User: The target is a bacterial putative metallo-beta-lactamase family protein, possibly one domain of it: MMFSGDLIEYHSACYCGDAYLREWPSTLNEILSFNPKAIAPGRGDALKGTATVREAIAMTRDFVGSLYGAAEMSAAKGRSLKESMAATREVMDPKFSSFAIYEHCLPFNVSRAYDEASGIDEPVIWTAERDREMWARLQGEAS

The starting design is a 94-residue minibinder: SSPFYELFGTDLRETPDGPHFEAYVRLNGEVRRVVIENQRASLTPATEAEARAFARRVAGEPRRPAFLIDEERRTITLFPNFGRRNFKTYRYPP

Structure prediction before any mutation:
């Protein structure tokens, strides 16, 4: 029985602004090895049955892997955060744009993924100032 | 809510002796208390009244640590950091 919190989503975008993304797929693979029969999220209804549980884990792994993979490519190519957002959308919009809260999470998801791929291992606390700086960078401005 | 599975609440604190974790759950229709403290785990019977009192005490807590209960192996696995591969498995007595 898995009480997943925010670690596993089902037809909803993950919020990754405070997350450790590089290791997250590996952590999900360990959860699969336990073969949980059900997931109780922090909110909403339980997911029941091994097949549905595996589907939710696979969906979350694909989401996080796609996000971080695009950020790794952008960091390797020396892209700006604005360019990283555009490149990430090319990969993720076809697969995930219909997920609940996808657009709301995306700026924070791209920013955190880009930071981690650029060597910032620990999530940085979100302040009003950091939020403003992120939005300026997404517009192509130095902040 | 499910008649078989429910999270009433969680509380997680870092201490010098490791994590101090407490949760109340409905597990297979029965209310249980989960504790990790001093590198030791327990999974014990609890009442719905105790679970709901706990839920009120931790209401508004924004963080919901993930954890996994394996009753066959008598283990609790705690995922204290969001996505990080620093999870740890604790065995609990019968």
């Amino acid at each position: 029985m898995m009480f997943s919190g925010d670690l596993i989503e089902y037809h909803s975008a993950c919020y990754c602004g405070d997350a450790y993304l590089r290791e997250w797929p590996s952590t999900l693979n360990e959860i699969l090895s336990f073969n949980p029969k059900a997931i109780a999220p922090g909110r909403g209804d339980a997911l029941k049955g091994t097949a549905t549980v595996r589907e939710a884990i696979a969906m979350t792994r694909d989401f996080v892997g796609s996000l971080y993979g695009a950020a790794e490519m952008s960091a390797a190519k020396g892209r700006s955060l604005k360019e990283s957002m555009a490149a990430t959308r090319e990969v993720m919009d076809p697969k995930f744009s219909s997920f609940a809260i996808y657009e709301h999470c995306l700026p924070f998801n791209v920013s955190r993924a880009y930071d981690e791929a650029s060597g910032i291992d620990e999530p940085v606390i979100w302040t009003a100032e950091r939020d403003r700086e992120m939005w300026a960078r997404l517009q192509g401005e130095a902040s | 809510s499910s008649p078989f599975y429910e999270l009433f609440g969680t509380d997680l604190r870092e201490t010098p002796d490791g994590p101090h974790f407490e949760a109340y759950v409905r597990l297979n229709g029965e209310v249980r208390r989960v504790v990790i403290e001093n590198q030791r785990a327990s999974l014990t019977p609890a009442t719905e009244a105790e679970a709901r009192a706990f839920a009120r005490r931790v209401a508004g807590e924004p963080r919901r640590p993930a954890f996994l209960i394996d009753e066959e192996r008598r283990t609790i696995t705690l995922f204290p950091n969001f996505g990080r591969r620093n999870f740890k498995t604790y065995r609990y007595p019968p």

Where do they meet?

Model: Binder Phe67 and Ile69 pair backbone to backbone with the target's N-terminal strand at Phe3 and Met1, amid hydrophobic packing. The binder loop from Asn81 to Phe87 lies against target Tyr20 and the helix carrying Glu23, Trp24, Thr27 and Glu30. All structures and binding effects here are computed, not measured. Each step makes a substitution in the template, the best design so far.

User: What does R64Q do?

Model: Binder Arg64, in a loop, forms a salt bridge with target Asp6 but sits near the like-charged Arg43. With glutamine, predicted binding is essentially unchanged, and the template keeps arginine. Gln64 only grazes target Gly5, Asp6 and Gly42, so losing an attraction may offset losing a repulsion.

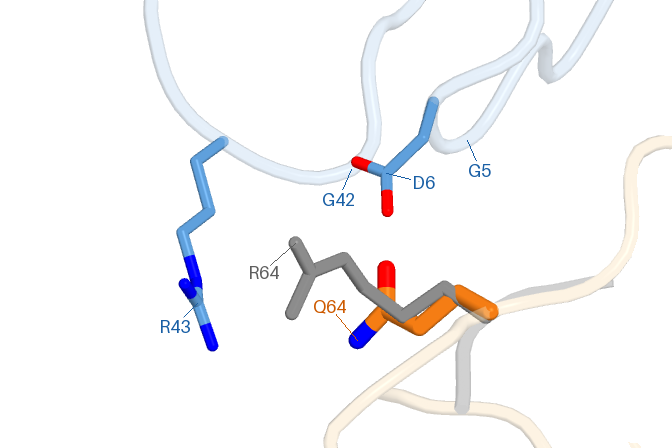
R64Q, with the old side chain in gray, the new one in orange, and target Gly5, Asp6, Gly42 and Arg43 in blue. Dashes in these pictures mark polar contacts in a single prediction; a bond that most other predictions lack is treated as absent in the text.

User: And F82T?

Model: In the binder loop, Phe82 rests against target Asp6, Leu7, Tyr15, Ala19 and Trp24, with a backbone hydrogen bond to Tyr20. Predicted binding is improved, and F82T enters the template. Threonine gives up Leu7 and Tyr15 but keeps the other contacts, including the hydrogen bond. A compact side chain probably lets the loop settle more easily.

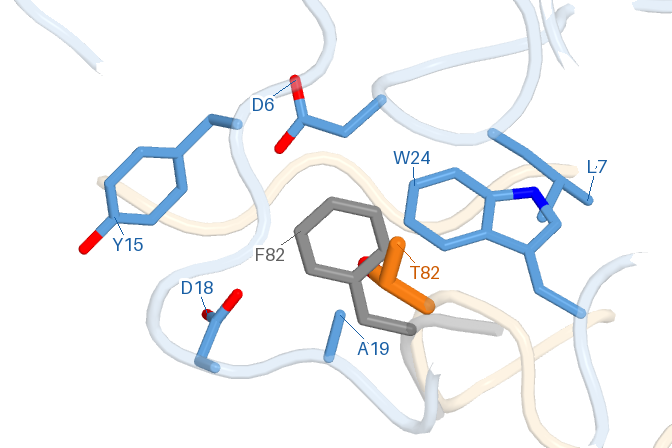
F82T among target Asp6, Leu7, Tyr15, Ala19 and Trp24.

User: How does R84F fare?

Model: Binder Arg84, in the same loop, lies against target Tyr20, hydrogen-bonds to it and forms a salt bridge with Glu122, while its backbone bonds to Thr27. The variant scores far below the template and is dropped. Phe84 leans on Thr27 and keeps that backbone bond, but loses Tyr20 and Glu122. The likely cost is those polar interactions, which a phenyl ring cannot replace.

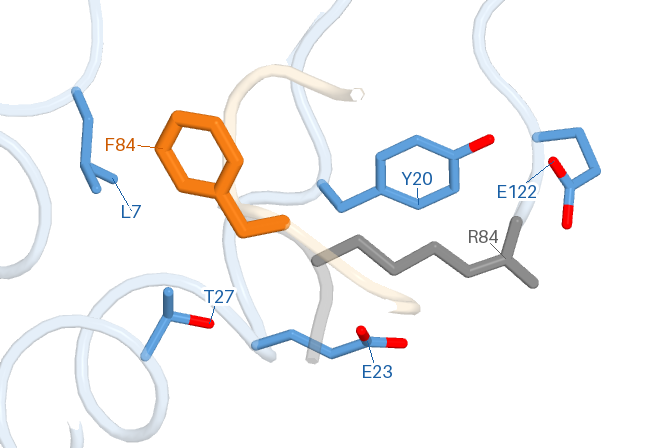
R84F with target Tyr20, Glu23, Thr27 and Glu122.

User: What about R85K next door?

Model: Binder Arg85 lies along the target helix, with a backbone hydrogen bond to Glu23, a hydrogen bond to Ser26 and a salt bridge to Glu30. The two designs come out about level in the prediction, so arginine stays. Lysine, also long and positive, reproduces these bonds.

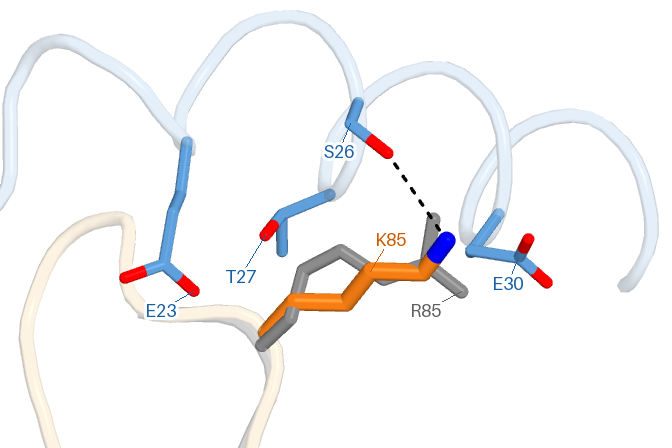
R85K beside target Glu23, Ser26, Thr27 and Glu30.

User: What happens with P65I?

Model: Binder Pro65 is a loop residue that just brushes target Phe3. Predicted binding is about the same, and proline remains. Isoleucine only skims target Phe3 and Gly5, apparently burying too little surface to matter.

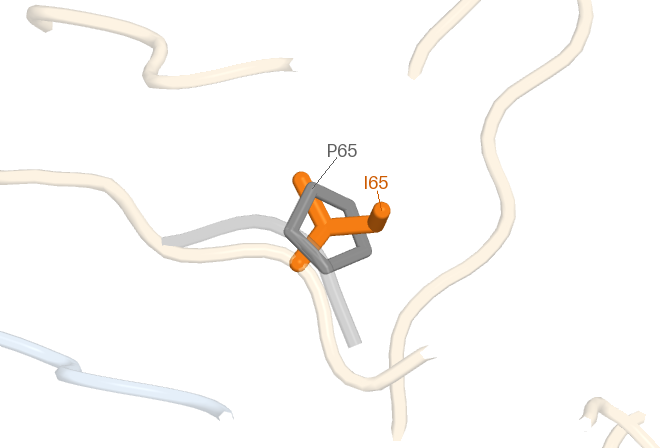
P65I, with no target residue near enough to draw.

User: And F4E, near the binder's N-terminus?

Model: Binder Phe4, in a loop, makes only glancing contact with target Lys48. The variant is expected to be a stronger binder and becomes the template. Glu4 forms a salt bridge with Lys48, which plausibly explains the gain: a mostly idle hydrophobic ring gives way to a complementary charge.

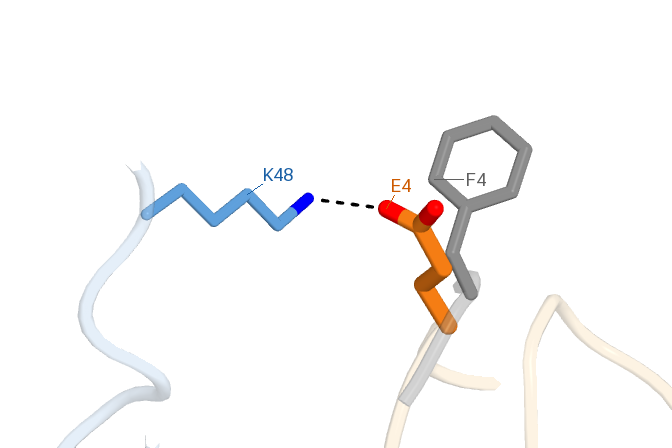
F4E next to target Lys48.

User: What does R85Q change?

Model: Binder Arg85 still bonds to target Glu23, Ser26 and Glu30. Predicted binding is effectively unchanged, as is the template. Glutamine keeps the backbone bond to Glu23 and rests on Ser26 and Thr27 without the salt bridge, suggesting that this charge pair contributes little overall.

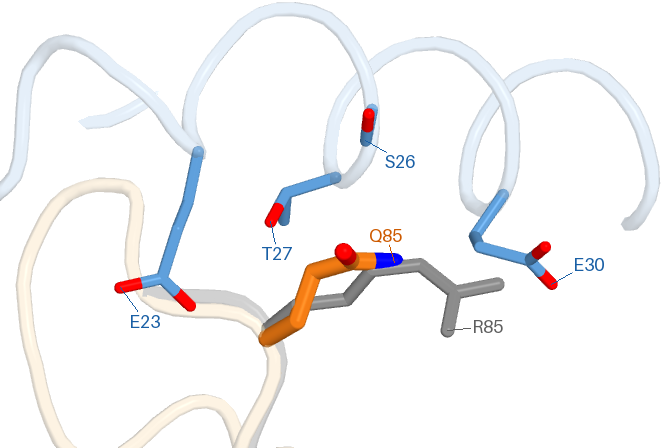
R85Q with target Glu23, Ser26, Thr27 and Glu30.

User: How about V25L?

Model: Val25, on the binder's second strand, sits against target Phe3. Leucine scores about even with it and is not carried forward. It meets the same ring, so either aliphatic side chain seems adequate.

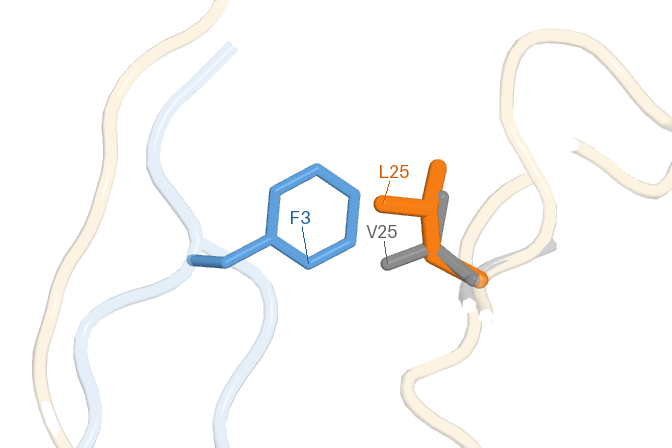
V25L beside target Phe3.

User: What comes of A66L?

Model: Ala66, on the binder strand that pairs with the target, touches target Ser4 and Leu7. Predicted binding is sharply reduced, and the template keeps alanine. Leucine additionally reaches target Met2, Ile8 and Ile31, but binder Phe79 loses its contact with Met2. The larger side chain probably crowds a tight junction, so touching more residues need not mean fitting better.

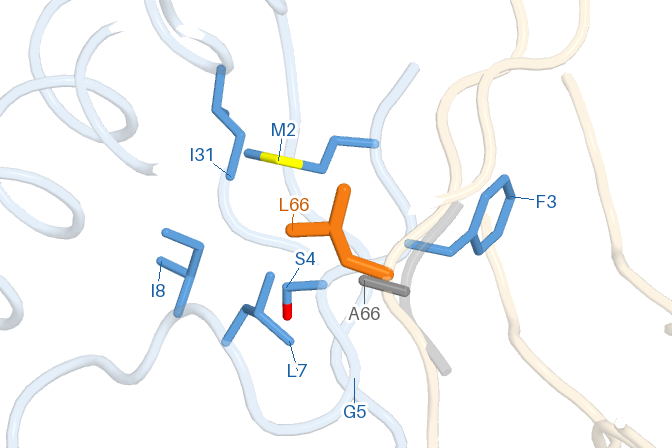
A66L among target Met2, Ser4, Leu7, Ile8 and Ile31.

User: And G83A?

Model: In the binder loop, Gly83 hydrogen-bonds through its backbone to target Trp24 and Thr27. Alanine comes out far behind in the prediction, so glycine stays. Ala83 presses on Trp24 and keeps the Thr27 bond, but the backbone bond to Trp24 disappears, and binder Asn81 and Thr82 lose their hold on target Tyr20. Even a methyl group appears to unseat this loop.

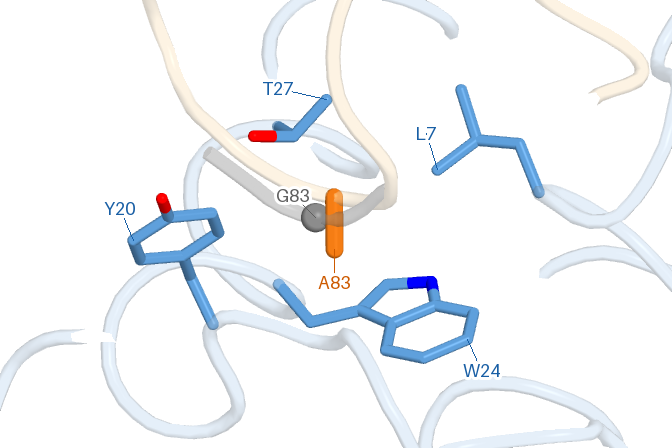
G83A with target Leu7, Tyr20, Trp24 and Thr27.

User: What does A66G do?

Model: The methyl of binder Ala66 lies by target Ser4 and Leu7. Without it, predicted binding is stronger, and A66G joins F82T and F4E in the template. Gly66 only lightly touches target Phe3, Ser4, Gly5 and Leu7. Together with the leucine result, this suggests that the chains fit best here with no side chain between them.

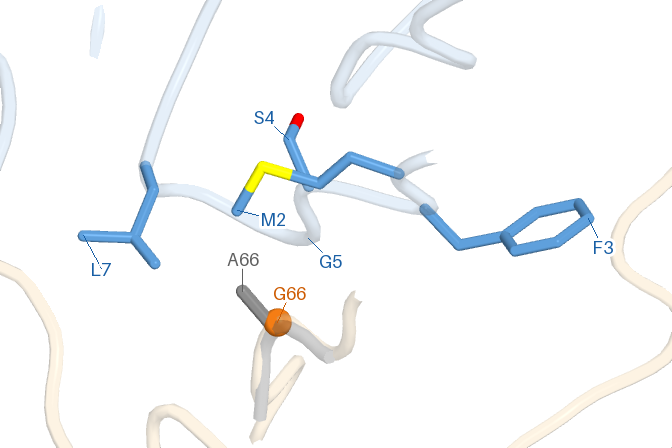
A66G near target Phe3, Ser4, Gly5 and Leu7.

User: How does R85K behave on this template?

Model: Binder Arg85 retains its bonds to target Glu23, Ser26 and Glu30. Once more, predicted binding is about unchanged, and arginine remains. Lysine preserves those bonds and adds a backbone bond to target Thr27, with no evident benefit.

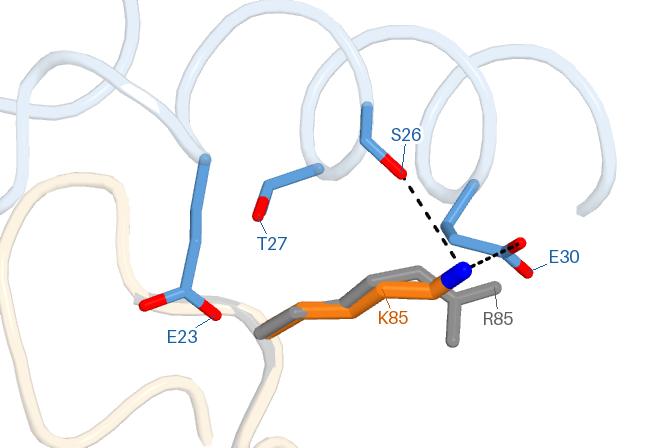
R85K alongside target Glu23, Ser26, Thr27 and Glu30.

User: What about S42T?

Model: Ser42, on the binder's fourth strand, has no consistent contact with the target. This step scores about the same as the template and is left out. Threonine has no such contact either, which likely explains the tie.

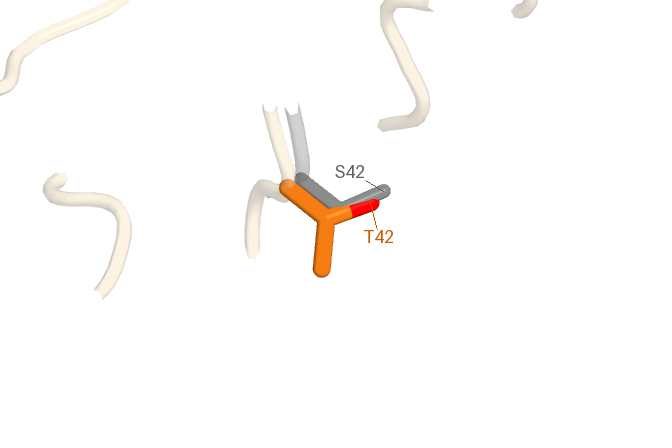
S42T, with no target residue within drawing range.

User: And T82Y?

Model: Binder Thr82 nestles against target Asp6, Ala19 and Trp24, its backbone bonded to Tyr20. The tyrosine variant is expected to be a weaker binder, so threonine stays. Tyr82 gains a hydrogen bond to Asp6 and reaches target Tyr15 and Asp18, but leaves Trp24. Since phenylalanine touches Trp24 and also trails threonine, aromatic bulk is the likelier shared problem.

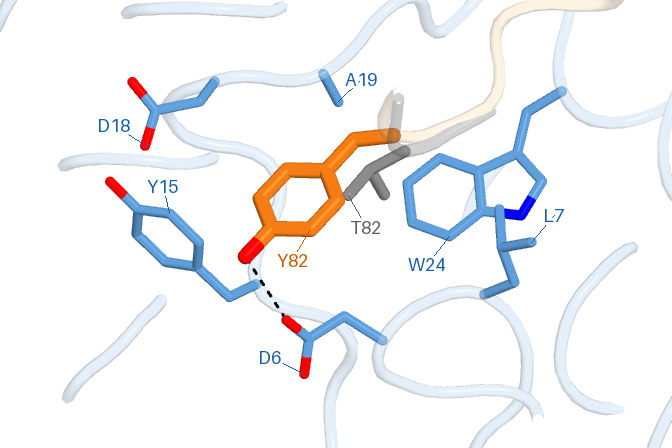
T82Y among target Asp6, Tyr15, Asp18, Ala19 and Trp24.

User: What happens with L7P in the binder?

Model: The binder's Leu7, on its first strand, hardly reaches target Phe3. Predicted binding holds about steady, and the template keeps leucine. Proline settles against Phe3, as does binder Leu27. The added packing may be too modest to count, or may be offset by proline's poor fit in strands.

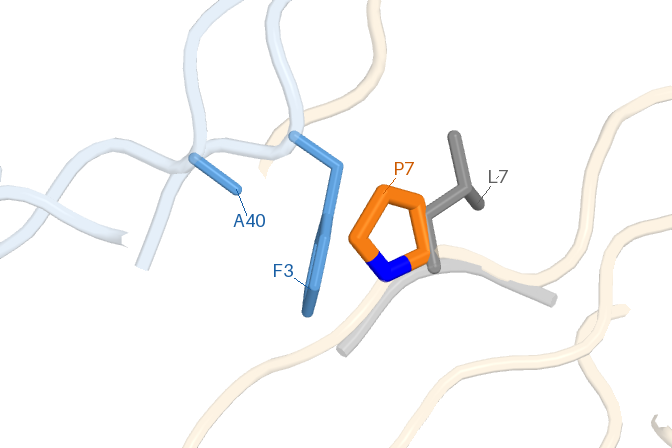
L7P with target Phe3 and Ala40.

User: How does F67Y fare?

Model: Binder Phe67 pairs its strand backbone with target Phe3 and also packs against that residue. Tyrosine scores below the template and is set aside. It keeps both interactions, so the local contacts do not explain the drop. Farther away, binder Gly83 loses its backbone bond to target Trp24, though any link to the added hydroxyl is uncertain.

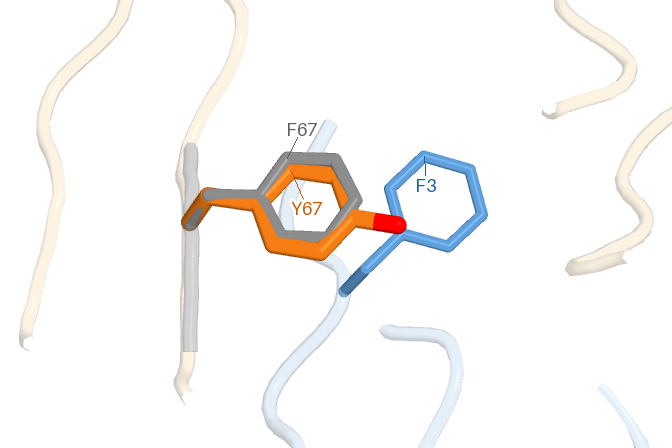
F67Y beside target Phe3.

User: What does R85V do?

Model: Binder Arg85 has its salt bridge to target Glu30 and hydrogen bonds to Ser26 and Glu23. Valine comes out roughly level in the prediction and is not adopted. It sits against target Ser26 and Thr27, with backbone bonds to Glu23 and Thr27. Every variant here keeps the backbone bond to Glu23, so the main chain may matter more than the side chain.

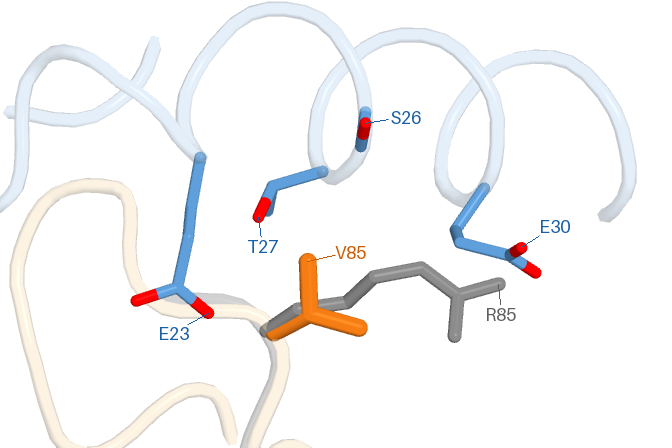
R85V near target Glu23, Ser26, Thr27 and Glu30.

User: And the charge reversal E6R?

Model: Glu6, on the binder's first strand, is at the fringe of target Phe3. Predicted binding is practically unchanged, and glutamate stays. Arginine is just as peripheral, and neither charge has a target partner, which probably accounts for the indifference.

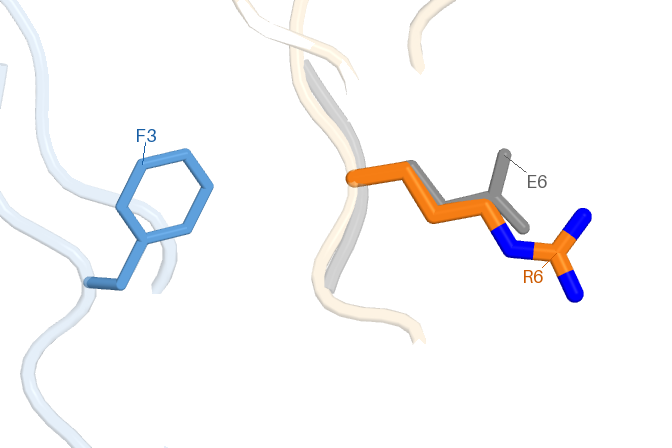
E6R with target Phe3.

User: What about G66S?

Model: Binder Gly66 makes only faint contact with target Phe3, Ser4, Gly5 and Leu7. Predicted binding is much weaker with serine, so the template keeps glycine. Ser66 hydrogen-bonds to the backbone of Ser4 and packs against Ser4 and Leu7. Meanwhile, binder Arg64 loses its backbone bond and salt bridge to target Asp6, and binder Asn81 leaves target Tyr20. New salt bridges from binder Arg63 to target Asp6 and Asp18 do not make up the difference. Again, a side chain here seems to displace the surrounding interface.

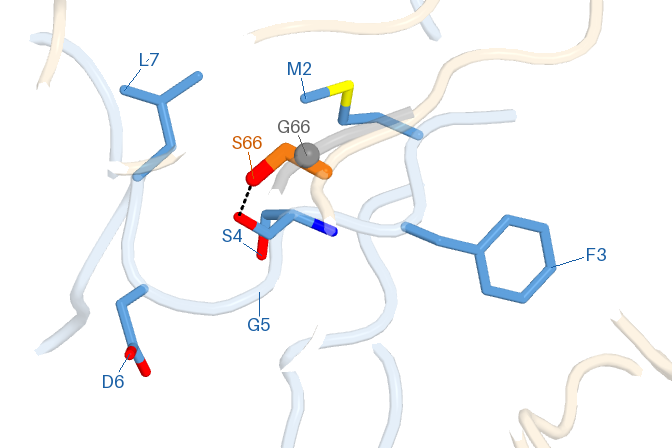
G66S among target Phe3, Ser4, Gly5, Asp6 and Leu7.

User: Which design ranks best overall?

Model: The template carrying F4E, A66G and F82T, whose predicted binding is far stronger than the starting design's and whose interface is modelled with confidence: SSPEYELFGTDLRETPDGPHFEAYVRLNGEVRRVVIENQRASLTPATEAEARAFARRVAGEPRRPGFLIDEERRTITLFPNTGRRNFKTYRYPP

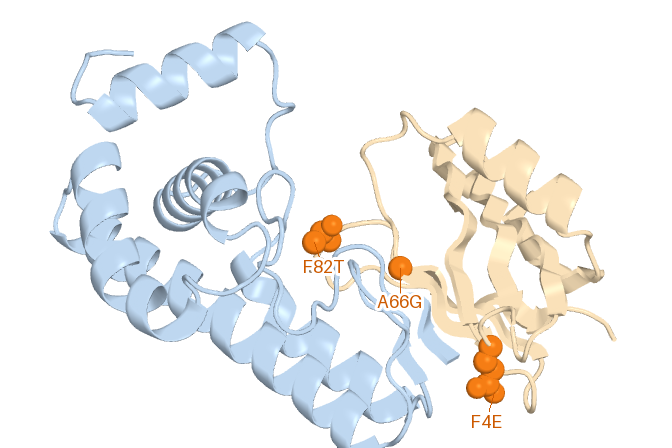
The whole final complex, with the target in pale blue, the binder in pale orange and the side chains that differ from the start as orange spheres.

User: So what does this target want from a binder?

Model: The predictions favor a close backbone fit in two places. One is the strand pairing of binder Phe67 and Ile69 with target Phe3 and Met1, with glycine at binder position 66. Hydrophobic side chains surround it: binder Tyr5 and Leu27 on target Met1, binder Val25 on target Phe3, and binder Leu68 and Phe79 on target Met2 and the helix. Of these surrounding residues only Val25 is varied, so the others' importance is inferred from contacts.

The other is the binder loop, where the predictions favor compact threonine at 82, glycine at 83 and arginine at 84, reaching target Tyr20 and Glu122. At the rim, they favor glutamate at binder position 4, opposite target Lys48.

They disfavor side chains at binder positions 66 and 83, aromatic rings at 82, phenylalanine at 84 and tyrosine at 67. Binder positions 6, 7, 25, 42, 64, 65 and 85 tolerate the substitutions tried, with no clear predicted gain. In the tight parts of this site, the predictions favor leaving room for backbone hydrogen bonds over adding side-chain contacts.